Reworking a nanobody against a YCII-related protein, one substitution at a time

The target is the YCII-related domain-containing protein from Porticoccaceae bacterium, and the binder is a nanobody. In both, residues are numbered sequentially along the chain.

Target sequence: MPYLVLCNDSFDGETLRNQYLQEHLKYIEDVLGKICVAGPTIKFGDQYSGSCFIYKTDELASAKKLLENDPYHMRGVYKSCSFVRFVPAAGNWIGGVTW

Starting nanobody: QVQLVESGGGVVQPGRSLRLSCAASGSLSGIKLVGWYRQAPGKQRELVASIYVDGRPGNYADSVKGRFTISRDNSKNTMYLQMNSLKPEDTAVYYCYALKSDPEDEYTIRQEMYWGQGTQVTVSS

A model of the two together, with the target as the first chain:
Amino acid sequence: MPYLVLCNDSFDGETLRNQYLQEHLKYIEDVLGKICVAGPTIKFGDQYSGSCFIYKTDELASAKKLLENDPYHMRGVYKSCSFVRFVPAAGNWIGGVTW
Amino acid sequence: QVQLVESGGGVVQPGRSLRLSCAASGSLSGIKLVGWYRQAPGKQRELVASIYVDGRPGNYADSVKGRFTISRDNSKNTMYLQMNSLKPEDTAVYYCYALKSDPEDEYTIRQEMYWGQGTQVTVSS
Repeated sequence: MPYLVLCNDSFDGETLRNQYLQEHLKYIEDVLGKICVAGPTIKFGDQYSGSCFIYKTDELASAKKLLENDPYHMRGVYKSCSFVRFVPAAGNWIGGVTW
Repeated sequence: QVQLVESGGGVVQPGRSLRLSCAASGSLSGIKLVGWYRQAPGKQRELVASIYVDGRPGNYADSVKGRFTISRDNSKNTMYLQMNSLKPEDTAVYYCYALKSDPEDEYTIRQEMYWGQGTQVTVSS
């Protein structure tokens, strides 16, 4: 059962994203087996305002470790990251419905 | 609250050295990354050097590799930037910074970047 992590960018987030993009992409590739889906989020206009990660783990401590080892977290792209346990119930990415 | 105070800036001739200091005070638990940025007039802030508190190597800008060295004295909560072989293009305001990462609660991590006021470094003949 995955953990969903929603991250909101710091004030300097756009600059830091550009500066550390390649380290972040390399990290994502290295841990891809533990990621159900991940991507940037857009709150206003076309600029990224955060990231969403759905990690393939049912342990909060493991989800925190995966986020905390991400270069984007380590370099301060995110001002906040919130963790919730996610129960996939429906969607074409998971093959339809679970009922 | 984290307070950062830089010192050691000044006017020097090309080829000389300066050592910047950054003293940290306040609530220092949770600081994960410390370092230096600089900003020349009309330019964006750029990373100079960083180091992780747990001892992992950080980063140096290519323009300062081999000339600048970042170090820490944990007993004094002080970080240093040794700047050797200074060039006119090193002229900038130098800011120390600290990234603090703390749990807000069991399910939320919050991060904040703290900055010093800056110290001027001028390299001119």

Every structure and every outcome below is computed, not measured, so experiments could tell a different story.

The first design carries Y52F, in the binder's CDR2 loop. Given this substitution, predicted binding to the target rises. In the starting nanobody, Tyr52 lies against the target's Met74 and hydrogen-bonds to its Arg75. Phe52 gives up that hydrogen bond but rests against both residues. The binder's Lys32 also picks up a hydrogen bond to the target's His73. A likely reason is that a purely greasy ring suits this spot better than one with a polar hydroxyl to satisfy. Y52F is carried forward.

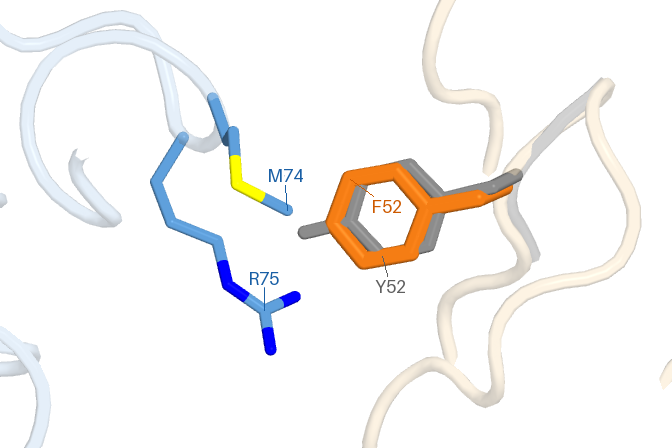
Close-up of Y52F, with the old side chain in gray, the new one in orange, and the target's Met74 and Arg75 in blue. These views use one predicted model apiece and draw its polar contacts as dashes; some don't hold up in repeat predictions, and the text doesn't count them.

Next comes T108N, in the long CDR3 loop. The T108N variant looks like neither a better nor a worse binder than the running best, as far as the model can tell. Thr108 only grazes the target's Cys81 and Ser82, whereas Asn108 sits against Ser82 and hydrogen-bonds to it. The new bond seems to bring no net gain, perhaps because a polar side chain must give up water to make it. The running best stays as it was.

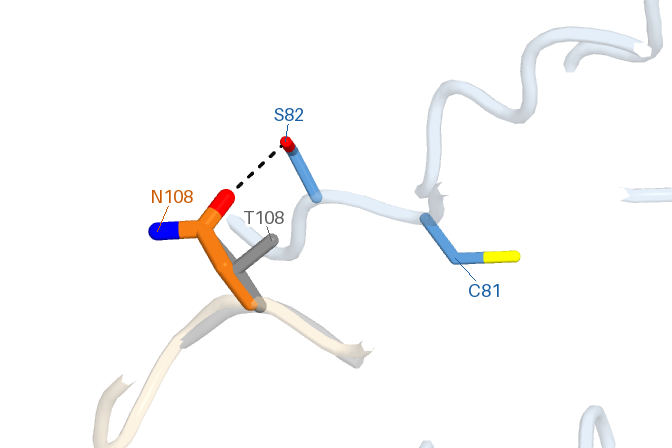
Close-up of T108N, with the target's Cys81 and Ser82.

Further along CDR3, the next substitution is Q111Y. If it is introduced into the binder, binding to the target is predicted to weaken severely. Gln111 is a busy residue: its side chain hydrogen-bonds to the backbone of the target's His73 and Tyr78 and to the His73 side chain, while its own backbone pairs with that of Lys79. The model cannot place Tyr111 with any confidence, so there are no new contacts to read. Tyrosine's bulk may simply not fit where glutamine does. The substitution is dropped.

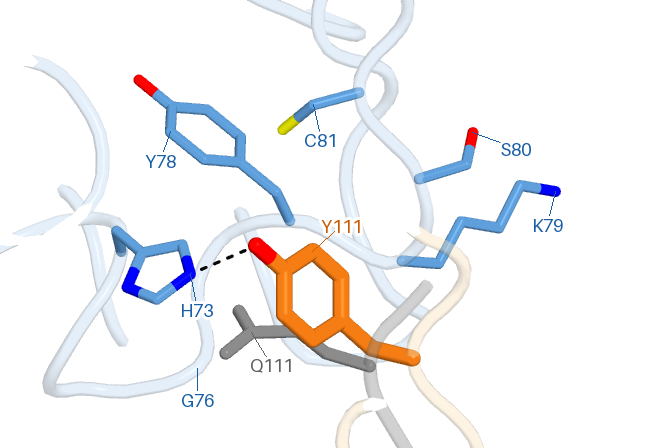
Close-up of Q111Y, with the target's His73, Gly76, Tyr78, Lys79, Ser80 and Cys81.

Back in CDR2, the next design tries N59D. This variant is predicted to show stronger binding than the running best. Asn59 hydrogen-bonds to the target's Arg75; Asp59 hydrogen-bonds to Tyr20 instead. The bond between the binder's Lys32 and His73 disappears, yet the prediction still improves. One plausible contribution is the new negative charge in a neighborhood that includes the positively charged Arg75, even though no direct bond between the two appears here. N59D joins Y52F in the running best.

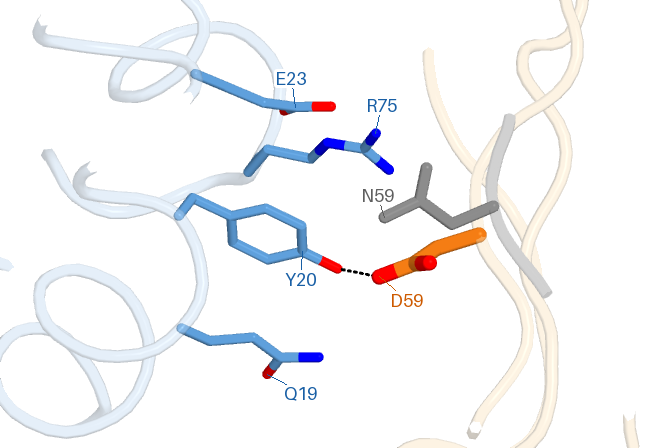
Close-up of N59D, with the target's Gln19, Tyr20, Glu23 and Arg75.

The neighboring residue is changed next, by G58W. If it is introduced, the predicted verdict for binding is impairment, and a large one. Gly58 has no side chain, and its backbone hydrogen-bonds to Arg75. Trp58 loses that bond, though its ring lies over Met74 and Arg75. The binder's other residues shift too: Phe52 no longer touches Arg75, and Asp59 trades its bond to Tyr20 for a salt bridge with Arg75, while coming close to the like-charged Glu23. The side chain's sheer size probably disturbs a well-fitted patch. Gly58 stays.

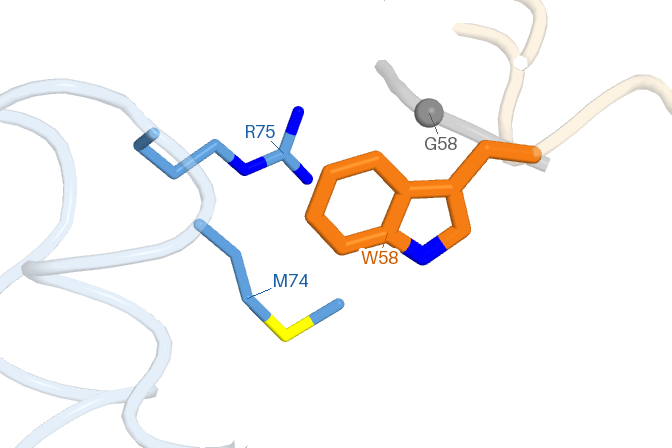
Close-up of G58W, with the target's Met74 and Arg75.

In CDR3, the next substitution is Y107H. Predicted binding of this binder to the target stays level. Tyr107 rests on the target's Leu60, and its backbone pairs with that of Phe83. His107 keeps both contacts, which fits the flat result: a smaller aromatic ring appears to do the same job here. The running best does not change.

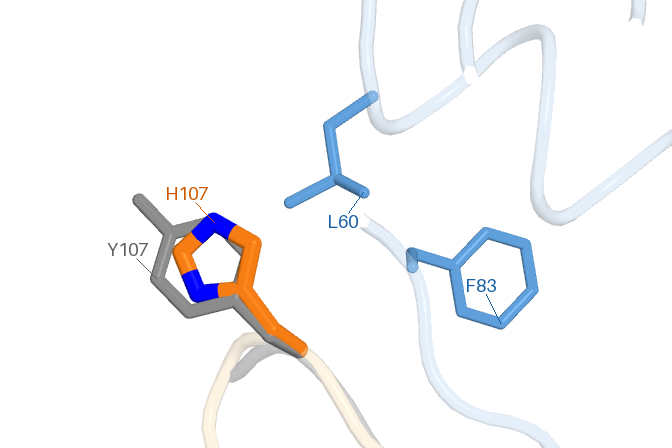
Close-up of Y107H, with the target's Leu60 and Phe83.

S101V, also in CDR3, follows. The S101V variant looks like a worse binder than the running best, by the model's estimate. Ser101 makes only glancing contact with the target's His73, and Val101 makes no steady contact at all. Elsewhere, the binder's Gln111 loses its hydrogen bond to the His73 side chain, while Glu106 settles against Leu60. A greasy side chain with nothing to pack against is a reasonable suspect. The serine remains.

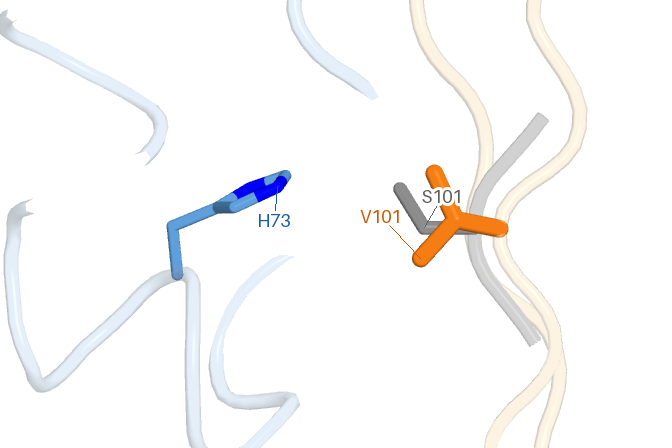
Close-up of S101V, with the target's His73.

The next design, F52Y, returns position 52 to the tyrosine of the starting nanobody, now with Asp59 alongside. If it is introduced into the binder, binding to the target is predicted to weaken. Tyr52 still lies against Met74 and Arg75 and regains its hydrogen bond to Arg75, so it loses no contact of its own. This mirrors the first design: the extra hydrogen bond does not seem to repay the cost of burying a hydroxyl. Phe52 stays.

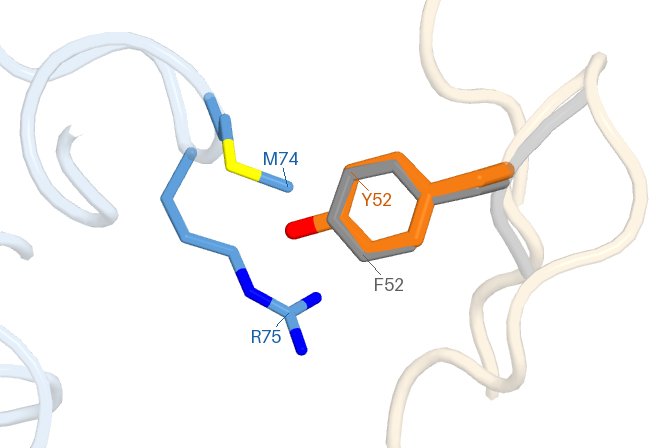
Close-up of F52Y, with the target's Met74 and Arg75.

Still in CDR2, R56I swaps a long charged side chain for a shorter greasy one. This variant is expected to bind on par with the running best. Arg56 just brushes the target's Met74, and so does Ile56. With so little contact either way, position 56 probably sits at the margin of the interface. The arginine is kept.

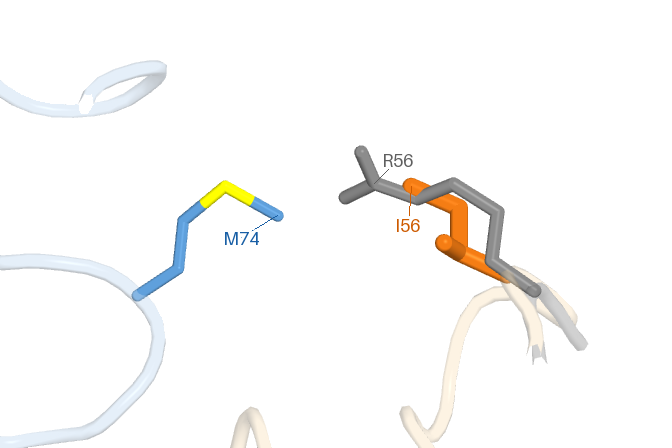
Close-up of R56I, with the target's Met74.

The next substitution is R110W, in CDR3. If it is introduced, the predicted verdict for binding is impairment. On contacts alone, that is surprising. Arg110 merely skims the target's Lys79 and Ser80, whereas Trp110 lies firmly against both. The binder's Lys32 also gains hydrogen bonds to the side chain and backbone of His73 and touches Met74, while Gln111 loses its bond to the His73 side chain. These contacts do not explain the drop, a reminder that more touching is not always better binding. Arg110 stays.

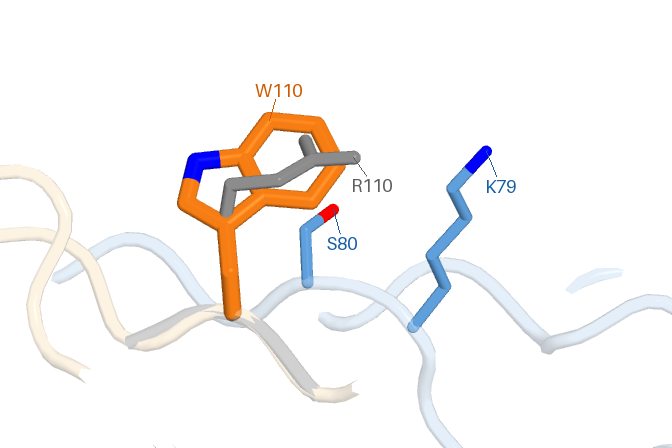
Close-up of R110W, with the target's Lys79 and Ser80.

L33P moves to CDR1. Given this substitution, predicted binding to the target drops steeply. Leu33 rests against the target's Arg75. Pro33 has no confidently modelled position, so its contacts cannot be described. Proline restricts the backbone in a way leucine does not, and that may upset how the loop is held. The leucine is retained.

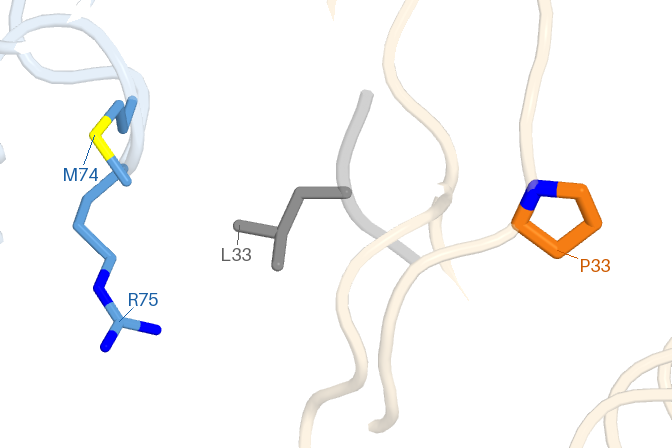
Close-up of L33P, with the variant laid onto the earlier design's pose, beside the target's Met74 and Arg75.

P103E places a negative charge in CDR3. The P103E variant looks like neither a better nor a worse binder than the running best in this prediction. Pro103 has no steady contact with the target. Glu103 forms a salt bridge with Lys64 but also comes near Glu68, which carries the same charge, so attraction and repulsion may roughly cancel. The binder's Glu106 gains contact with Leu60, and Gln111 loses its bond to the His73 side chain. The running best stands.

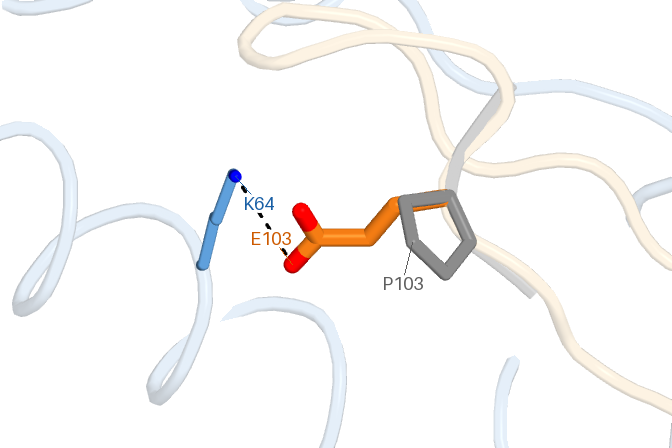
Close-up of P103E, with the target's Lys64.

Position 107 is changed again, this time by Y107W. If it is introduced into the binder, binding to the target is predicted to stay about the same. Trp107 loses Tyr107's contact with Leu60 but keeps the backbone pairing with Phe83. Since histidine at this position also keeps that pairing and also holds level, the backbone link may matter more here than the exact ring. The tyrosine stays.

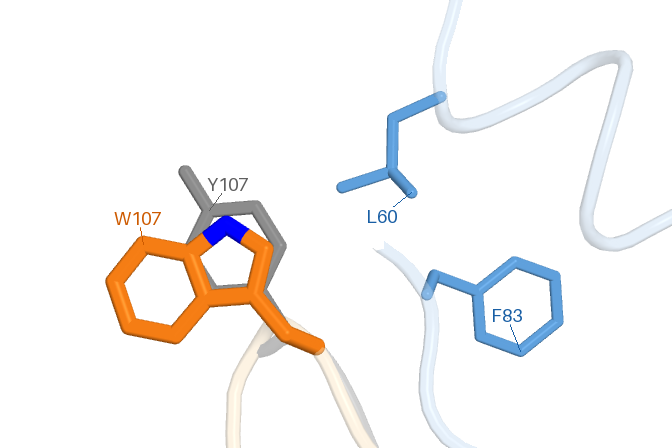
Close-up of Y107W, with the target's Leu60 and Phe83.

S101L then tests a larger greasy side chain where valine was tried. This variant is predicted to show weaker binding than the running best. Like Val101, Leu101 gives up serine's light touch on His73 and finds no steady contact of its own. The binder's Lys32 gains a hydrogen bond to His73, but this does not rescue the prediction. Both results fit the idea that a greasy side chain is poorly placed here. Ser101 remains.

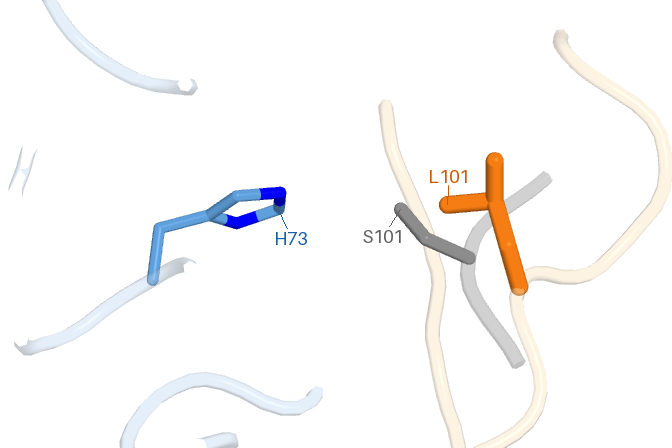
Close-up of S101L, with the target's His73.

Q111L revisits the busy CDR3 position. If it is introduced, the predicted verdict for binding is impairment, again a large one. Leu111 lies against His73, Tyr78 and Lys79, and its backbone still pairs with Lys79. What vanishes is the set of side-chain hydrogen bonds to His73 and to the backbone of His73 and Tyr78. Leucine cannot make them, which probably leaves polar groups on the target without partners. The glutamine is kept.

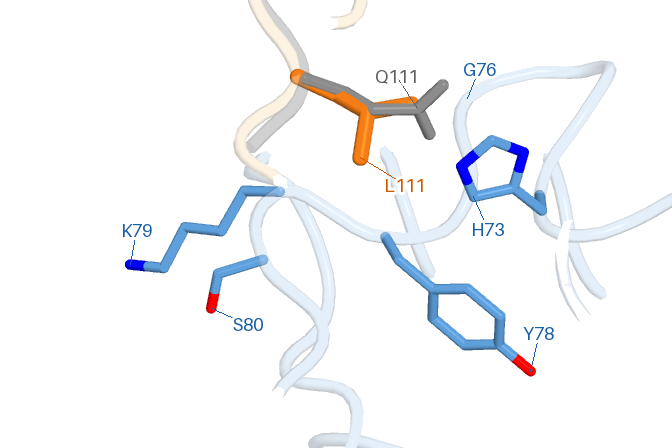
Close-up of Q111L, with the target's His73, Gly76, Tyr78, Lys79 and Ser80.

L99V trims a greasy side chain at the start of CDR3. Given this substitution, predicted binding to the target drops. Leu99 sits snugly against the target's Arg75 and Gly76, while Val99 only grazes them. Valine is shorter, so it most likely fails to fill the same space. The leucine stays.

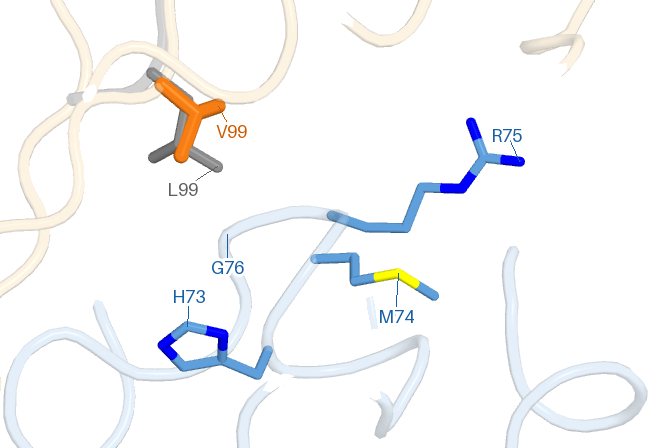
Close-up of L99V, with the target's His73, Met74, Arg75 and Gly76.

M113K, near the end of CDR3, replaces a greasy side chain with a positively charged one. The M113K variant looks like a better binder than the running best, according to the model. Met113 has no steady contact with the target. Lys113 forms a salt bridge with Asp12, hydrogen-bonds to Ser10 and to the backbone of Gly76, and rests against Gly76. The binder's Leu33 loses its contact with Arg75, but the prediction improves regardless. Opposite charge is the likeliest reason: the lysine meets an acidic partner that the methionine could not use. M113K is carried forward.

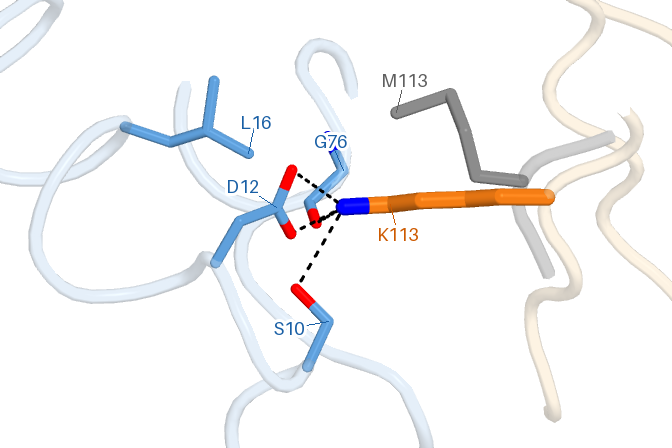
Close-up of M113K, with the target's Ser10, Asp12, Leu16 and Gly76.

The overall best is therefore the starting nanobody with Y52F, N59D and M113K, and it is predicted to bind far better than the start.

Final nanobody: QVQLVESGGGVVQPGRSLRLSCAASGSLSGIKLVGWYRQAPGKQRELVASIFVDGRPGDYADSVKGRFTISRDNSKNTMYLQMNSLKPEDTAVYYCYALKSDPEDEYTIRQEKYWGQGTQVTVSS

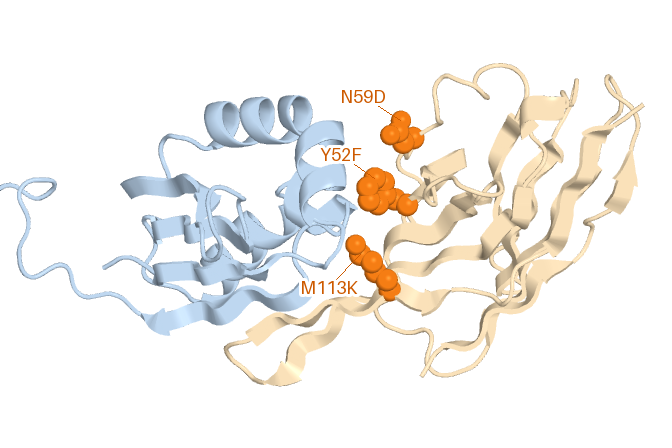
The whole final complex, with the target in pale blue, the binder in pale orange, and the side chains that differ from the start as orange spheres.

For this target, the predictions favor a binder that meets Met74 and Arg75 with a flat, greasy ring at position 52, where phenylalanine beats tyrosine in both directions of the swap. Beside it, they favor a small glycine at 58 and an acidic residue at 59, near Tyr20 and Arg75. Leucine at 99 appears to fill space by Gly76 better than valine does.

Position 111 seems to need a side chain that can hydrogen-bond to the backbone of His73 and Tyr78; glutamine does this, and neither tyrosine nor leucine replaces it in the model. Position 113 appears to reward a positive charge that can reach Asp12. Position 107 is more forgiving, accepting tyrosine, histidine or tryptophan while its backbone stays paired with Phe83.

The predictions advise against proline at 33, tryptophan at 58 or 110, and greasy side chains at 101. Changes at 56, 103 and 108 look neutral, so they offer little leverage in the forms tried. The broader lesson is to judge a new contact by what it costs as well as by what it adds.